A lysine on a loop of 2,4-dihydroxyhept-2-ene-1,7-dioic acid aldolase from Alphaproteobacteria is the landmark of this site, with both chains of an antibody Fv gathered around it. All the structures and binding effects described here are computed, and none is measured.

The target sequence: MQEATTHFATDDGQKYLTQLCKHFAHKIDVEQTGDRAELRFSCGTGYLQATPDGLSIRARSPGEADLDDTKSVIESHLLRFAFREEPGSLHWQAAG

The starting Fv: VH: QVQLVQSGAEVKKPGASVKVSCKASGYTFTRIDINWVRQATGQGLEWMGWMEPKLGVTGYAQKFQGRVTMTRNTSISTAYMELSSLRSEDTAVYYCARMNYLGGDVNDPTLDVWGQGTTVTVSS VL: QSVLTQPPSVSAAPGQKVTISCSGSSSNIGSIGVYWYQQLPGTAPKLLIYSDDKRPSGIPDRFSGSKSGTSATLGITGLQTGDEADYYCGTSEEEDPLVPVFGGGTKLTVL

A model of the two together, with the target as the first chain:
């Protein structure tokens, strides 16, 4: 299993968590408990946590290509919901 | 500019299949769902299904379950809709359209850009 | 049968104003953003209004949208013969916003 993490700084972390969960609810297996969620894609799982300073995301997948897909689908949807903040791309770090 | 360009008109006999293509340009194809909507002459809009282009996940309207297949080829930014076991009632214009959140809210979805339409005529 | 109810037709003279209604329920129009399309004869639907009352770039301000409760309204002022078209409202159900629902359409005749 390979992992990567990122943090999106925003005052609206919980809002984006909820929007991502609702968007994916009819596409994949989604589990949300308060400020945490798991998005279970065919290519991997996103573990999301809203905090007061933003939204933390951990992507986990069997291989590097699947990890890139998992990161990409989460990032593209988050940035679309957050477009008014004019975000750049997310900065992902490999988890050691 | 964002654009969806569809394949040309088709004439089919009952029992055949049709496959309509929808080529996207001007945006990142894998980021926005493609929907298919049809319209019979003088009738309203009928939603057929959505396709998520990154992973290929689909959701079909109940009416078309078992007859419709929505696919894509991400390397050429193209979505496809195939409808099998055609009947005269399937004669319609078939549109692709992308589902966007122009207001940035999941409770505010919009089919914001449409293809030009593909006329499919089913006659014996 | 449409989930959203629109009058089948409306008409008015050039320069006049018309409104087109769209009636739904608390689970759709009451909860989810409403959009409106113009469909000129032989063409694809074109987005006029999204998020109840917002115009995309390039749509003149003589087109307006509003929502009250479970009903939405498209307003068109300064009618032109080129406005003769079918008009559709659309939204989604709150339980599954990815599935659009449409009104049956309204034919506008400019006499």

Numbering runs sequentially along each chain, without an antibody scheme. Binder residues carry VH or VL, and the rest are the target's. The lysine, K27, forms a salt bridge with VH D33 and lies against VH W50, VH E52, VH V57 and VL L98. Its neighbour H26 meets CDR-L3, while CDR-H3 covers a helical surface that includes Q19, K22, H23 and F81. Each trial starts from the best design so far, and only improvements are carried forward.

Trial 1, VH I32L in CDR-H1, gives a poorer predicted binder. The isoleucine rests against R80, whereas the leucine meets F83 in a shifted pose. VH R31 loses S76 and R80, and VH D33 trades its salt bridge with K27 for one with R80. New contacts at S72 and H26 apparently do not compensate.

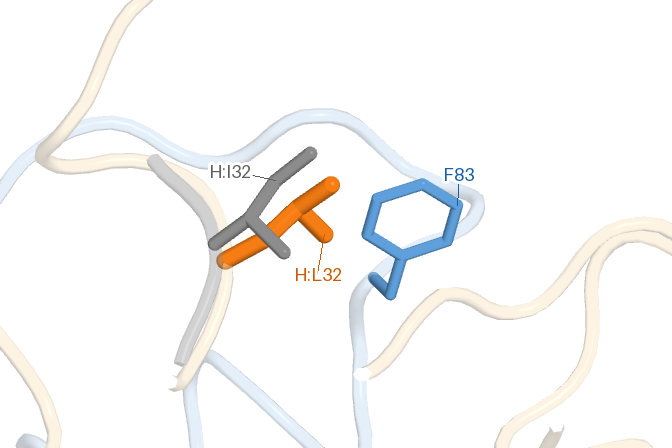
VH I32L near F83, with the old binder laid onto the new pose; old side chains are gray, new ones orange and target residues blue. In every panel, a dashed line is a polar contact in that particular model; the text goes by what most predictions agree on, which may be fewer bonds.

In trial 2, VL D96T, predicted binding is greatly reduced. The CDR-L3 aspartate lies against H26, but with threonine the Fv has no reliable placement. Branching so near the backbone may suit this loop poorly.

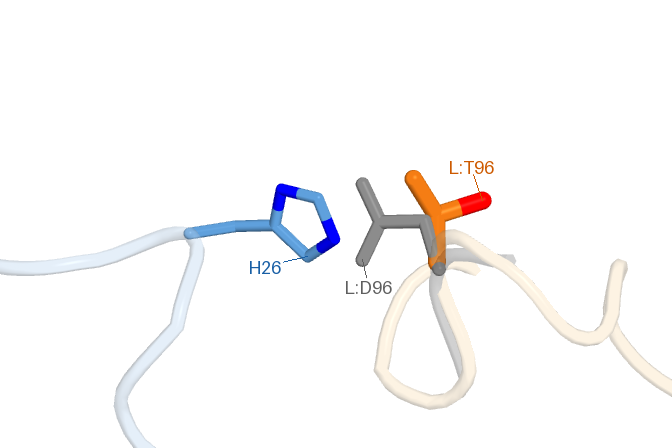
VL D96T beside H26.

Trial 3, VH E52W, is predicted to be very harmful. The CDR-H2 glutamate flanks K27, and the variant yields no trustworthy complex. An indole is probably too bulky for the lysine's crowded surroundings.

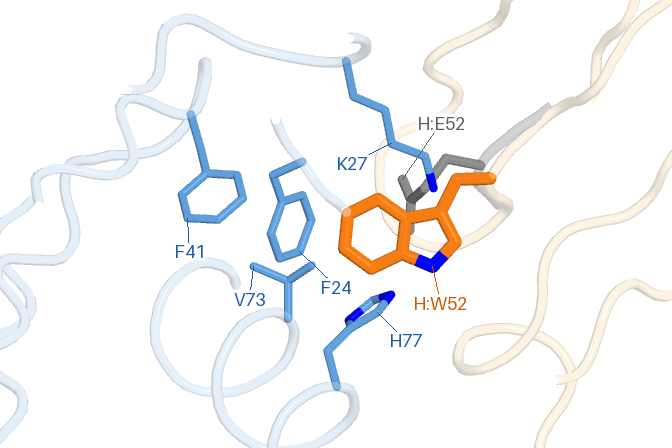
VH E52W laid onto the earlier pose, near F24, K27, F41 and H77.

With VH D105S in trial 4, the modelled interface deteriorates sharply. The aspartate only grazes Q19 and F81, so its contacts do not explain why the pose becomes uncertain.

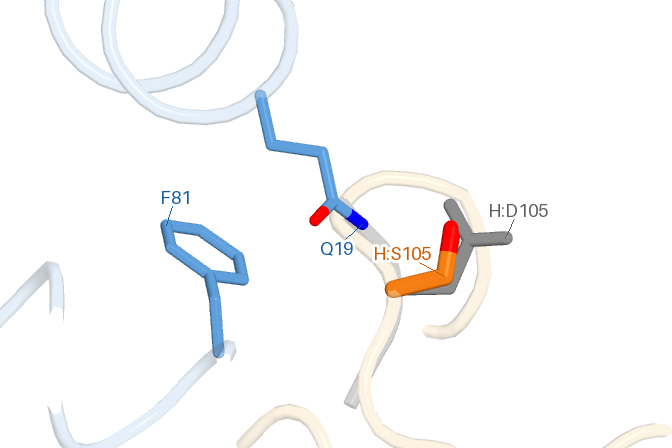
VH D105S on the earlier pose, with Q19 and F81.

Trial 5 combines VH Y101F, VH G104I and VH N107D, and is a far poorer predicted binder. The original residues hydrogen bond to H23, Q19 (through the backbone) and K22, respectively, and no dependable pose remains. The lost hydroxyl, the stiffer backbone or the added charge could each be responsible.

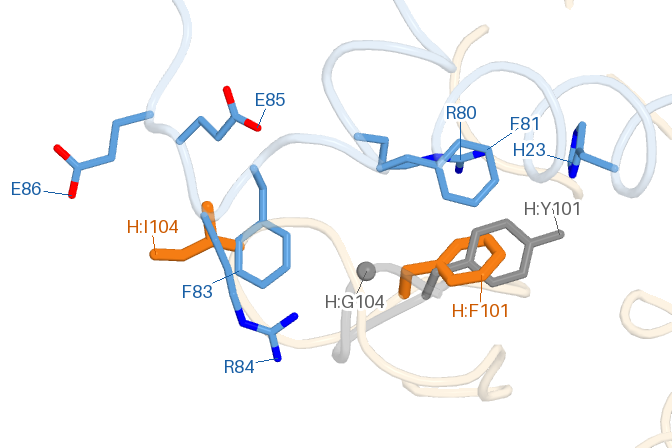
VH Y101F and VH G104I on the earlier pose, near H23, R80, F81 and F83.

Trial 6 makes VH W50K, VH L55M and VL E94Q, and predicted binding falls steeply. Before, the tryptophan borders K27, the leucine touches F41 and C43, and the glutamate brushes K22. The variant cannot be placed reliably. A positive charge beside K27 is a plausible cause, though it is not tested alone.

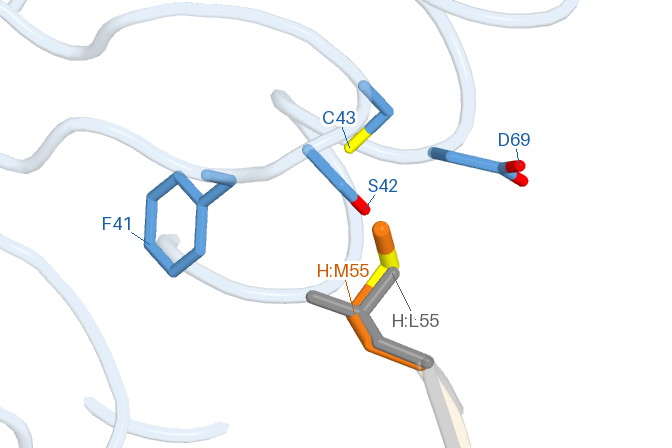
VH L55M on the earlier pose, with F41, S42, C43 and D69.

VH G103D, in trial 7, is predicted to be strongly harmful. The glycine scarcely reaches F83 and R84. Although an aspartate might in principle pair with that arginine, no convincing complex forms, perhaps because the loop needs glycine's backbone freedom.

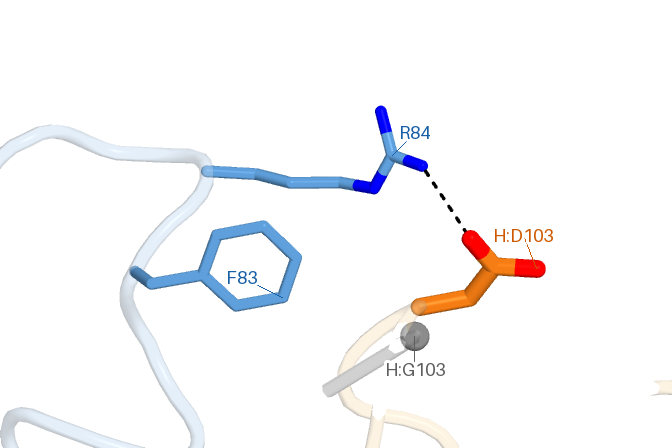
VH G103D beside F83 and R84.

Trial 8, VH D105L, is a much poorer predicted binder. A hydrophobic side chain replaces a polar one at the fringe of Q19 and F81, and the pose is unresolved. Those faint contacts again offer little explanation.

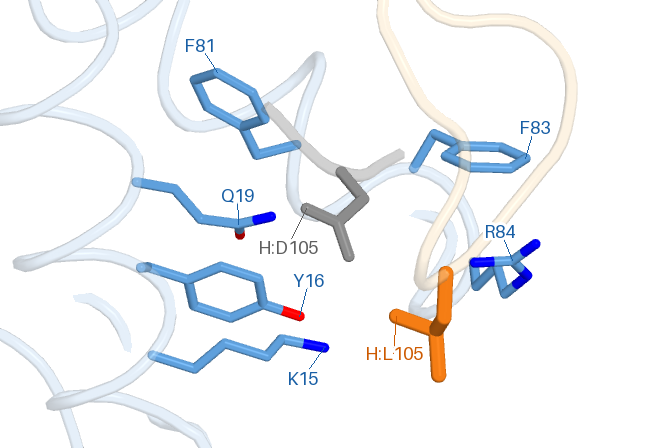
VH D105L on the earlier pose, near Y16, Q19, F81 and R84.

In trial 9, VH V106Y, the modelled interface deteriorates badly. The valine nestles among Q19, K22, H23 and F81. Tyrosine leaves no credible pose, probably because its ring overfills that space.

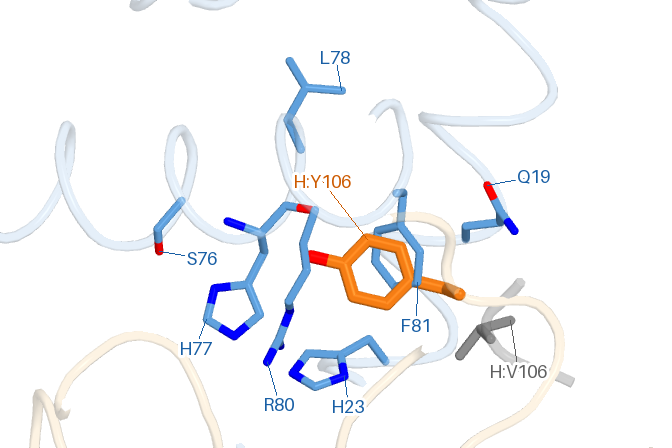
VH V106Y on the earlier pose, near Q19, H23, H77 and F81.

Trial 10, VH D105N, greatly reduces predicted binding. Asparagine keeps nearly the shape of the aspartate beside Q19 and F81, yet the placement becomes unreliable. An effect on the conformation of CDR-H3 is possible.

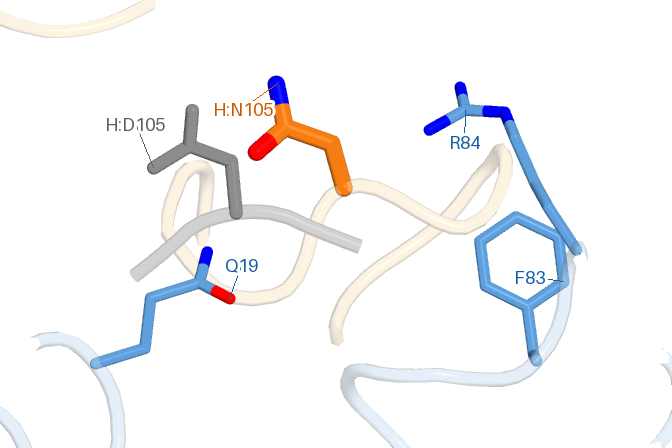
VH D105N on the earlier pose, with Q19, F83 and R84.

Trial 11, VL D96N, gives a far better predicted binder and is carried forward. Asparagine lies against H26 as aspartate does, and across the interface VH V106 gains a backbone hydrogen bond to Q19. A neutral amide may sit more comfortably in this acidic stretch of CDR-L3, though the local contact does not explain so large a gain.

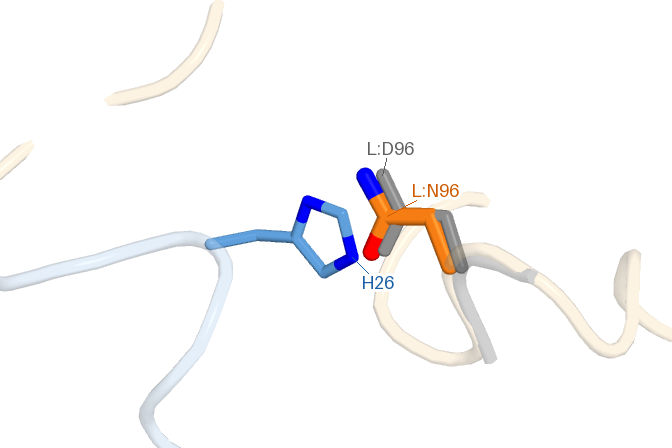
VL D96N beside H26.

Trial 12 brings together VH E52Y, VH D105Y and VH V106Q, a set predicted to be very harmful. All three side chains grow, at positions facing K27 and the surface around Q19 and F81, and no reliable pose results. Crowding would agree with trials 3 and 9, but the effects cannot be separated.

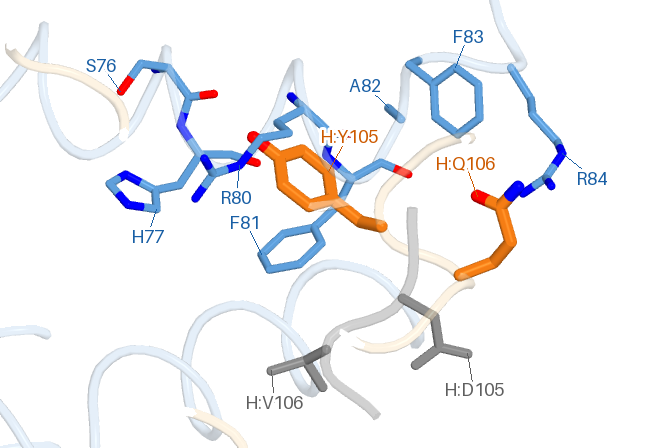
VH V106Q and VH D105Y on the earlier pose, near H77, R80, F81 and F83.

With VH I32Y in trial 13, predicted binding is improved, and this becomes the best design so far. The isoleucine by now only skims R80, whereas tyrosine packs against it and VH Y101 gives up its own contact there. A flat ring plausibly suits arginine better than isoleucine or leucine does.

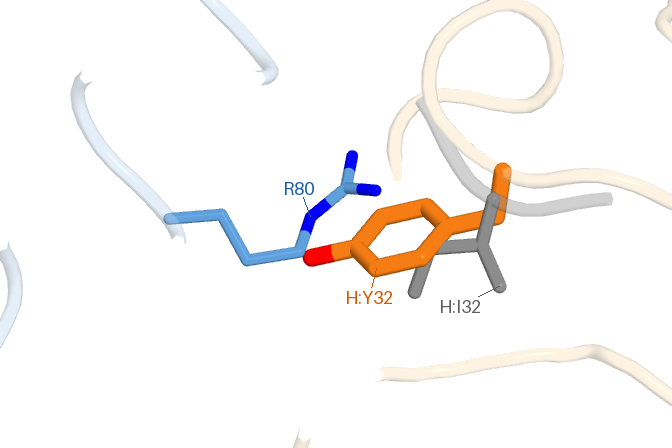
VH I32Y beside R80.

Trial 14 makes VH D33Y, VH Y101I and VL N96H, and the modelled interface deteriorates severely. The substitutions remove the carboxylate paired with K27, the hydroxyl bonded to H23 and the amide against H26. The complex can no longer be modelled with confidence, and any of the three could contribute.

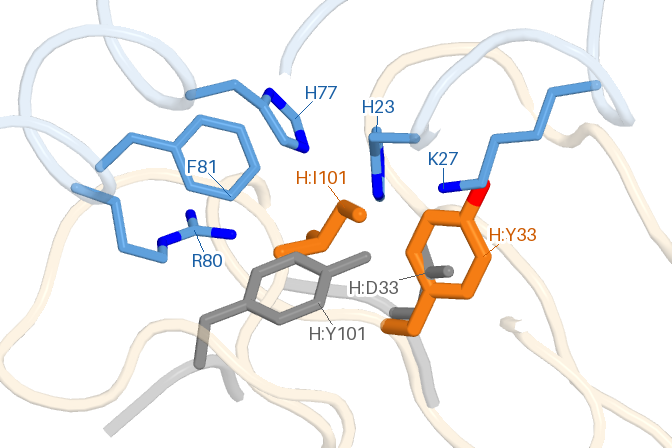
VH Y101I and VH D33Y on the earlier pose, near H23, K27, R80 and F81.

Trial 15, VL N96L, is a far poorer predicted binder. Leucine hardly touches H26, which VL P97 now contacts. The backbone hydrogen bonds from VH V106 to Q19 and from VL E94 to K22 disappear, as does the contact of VH L55 with C43. The small amide seems to help seat loops well beyond its own position.

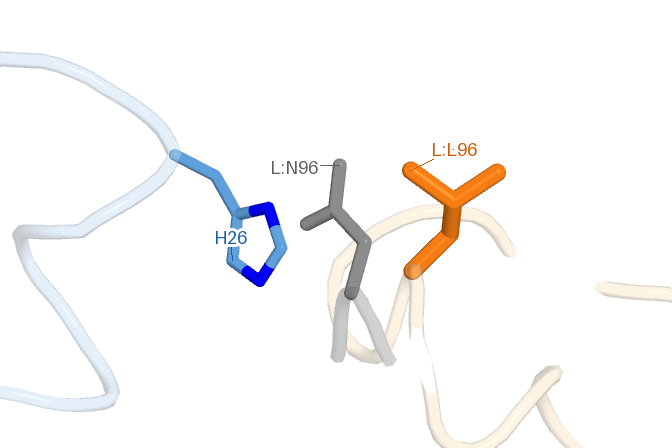
VL N96L beside H26.

In trial 16, VH R31K, VH L55I and VH M99L leave predicted binding essentially unchanged and are not kept. Lysine preserves the contact with S76 and the backbone hydrogen bond to R80. Isoleucine draws back from F41 and C43, while VH position 99 stays at the margin of H23.

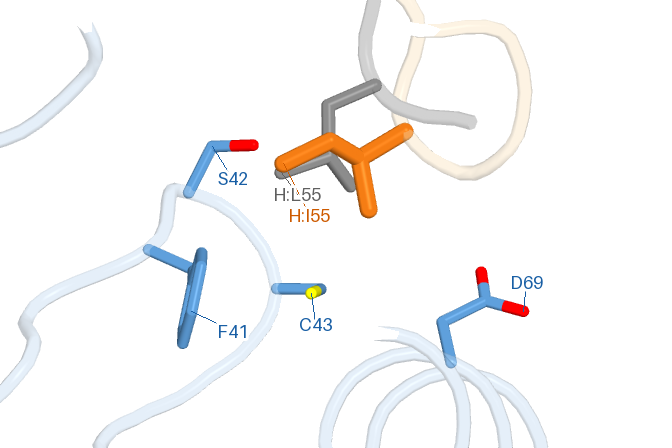
VH L55I with F41, S42, C43 and D69.

Trial 17 combines VH E52D, VH K54Q and VH D105H; the modelled interface improves, and all three are kept. The shorter acid stays against K27 and adds a salt bridge to it. Glutamine exchanges the salt bridge with D69 for a hydrogen bond to S72 and contact with V73. Histidine rests on Q19 and hydrogen bonds to it, where aspartate barely reaches. VH L55 loses C43. The new contacts may all help, but no single substitution can take the credit.

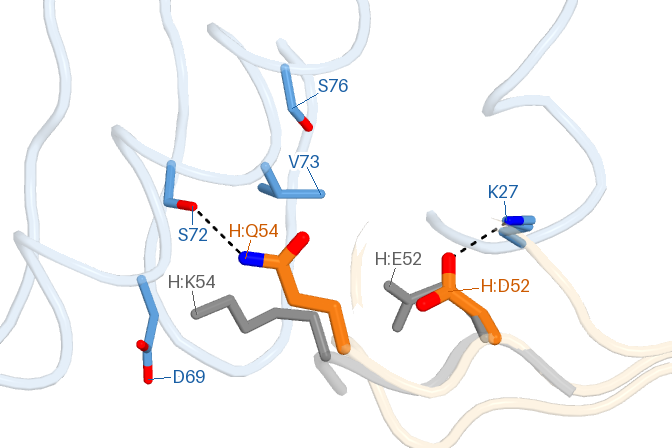
VH K54Q and VH E52D with K27, D69, S72 and V73.

Trial 18, VH D33K, is predicted to be highly harmful. It turns a salt-bridge partner of K27 into a like charge, and repulsion is the likely reason the Fv finds no dependable pose.

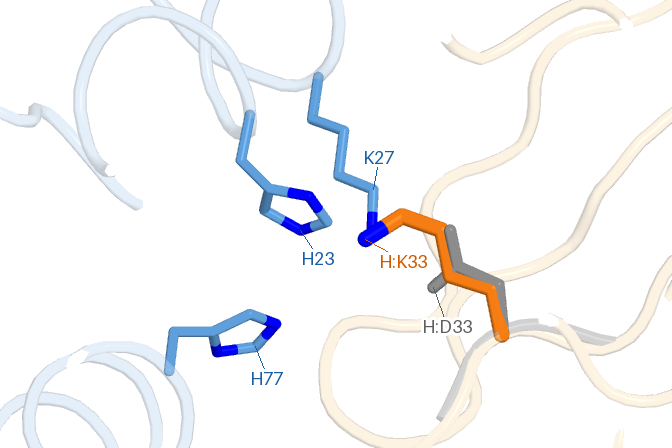
VH D33K on the earlier pose, with H23, K27 and H77.

The best of the series is the trial 17 design, a far better predicted binder than the start, with a confidently modelled interface. It carries VH I32Y, VH E52D, VH K54Q, VH D105H and VL D96N.

Its sequence: VH: QVQLVQSGAEVKKPGASVKVSCKASGYTFTRYDINWVRQATGQGLEWMGWMDPQLGVTGYAQKFQGRVTMTRNTSISTAYMELSSLRSEDTAVYYCARMNYLGGHVNDPTLDVWGQGTTVTVSS VL: QSVLTQPPSVSAAPGQKVTISCSGSSSNIGSIGVYWYQQLPGTAPKLLIYSDDKRPSGIPDRFSGSKSGTSATLGITGLQTGDEADYYCGTSEEENPLVPVFGGGTKLTVL

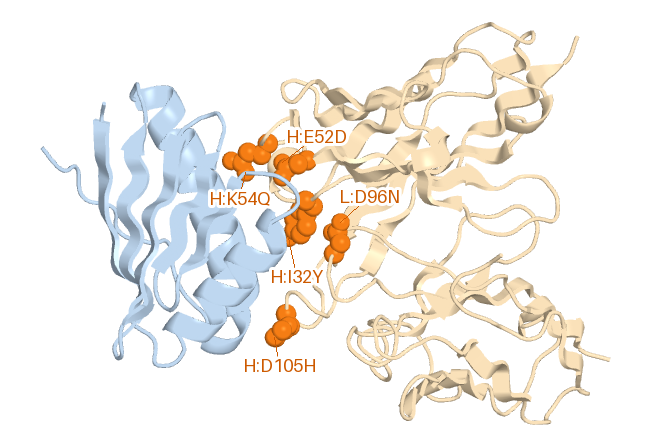
The final complex, with the target pale blue, the binder pale orange and side chains that differ from the start as orange spheres.

The predictions favor a binder that surrounds K27 with short acids at VH 33 and VH 52, walled in by VH W50, VH V57 and VL L98. They prefer asparagine at VL 96 against H26 and tyrosine at VH 32 against R80, the two gains traceable to single substitutions. On the helices, the favored design keeps VH Y101 bonded to H23, VH N107 bonded to K22, a compact valine at VH 106, and glycine at VH 103, whose backbone bonds to R84 in the final model. Histidine at VH 105 and glutamine at VH 54 supply hydrogen bonds to Q19 and S72, though they and VH D52 are supported only as a set.

The predictions argue against positive charge beside K27, large rings at VH 52 or VH 106, leucine at VH 32, and threonine or leucine at VL 96. They also caution against treating lightly contacting CDR-H3 positions as free to vary: aspartate at VH 103, and serine, leucine or asparagine at VH 105, each sharply reduce predicted binding.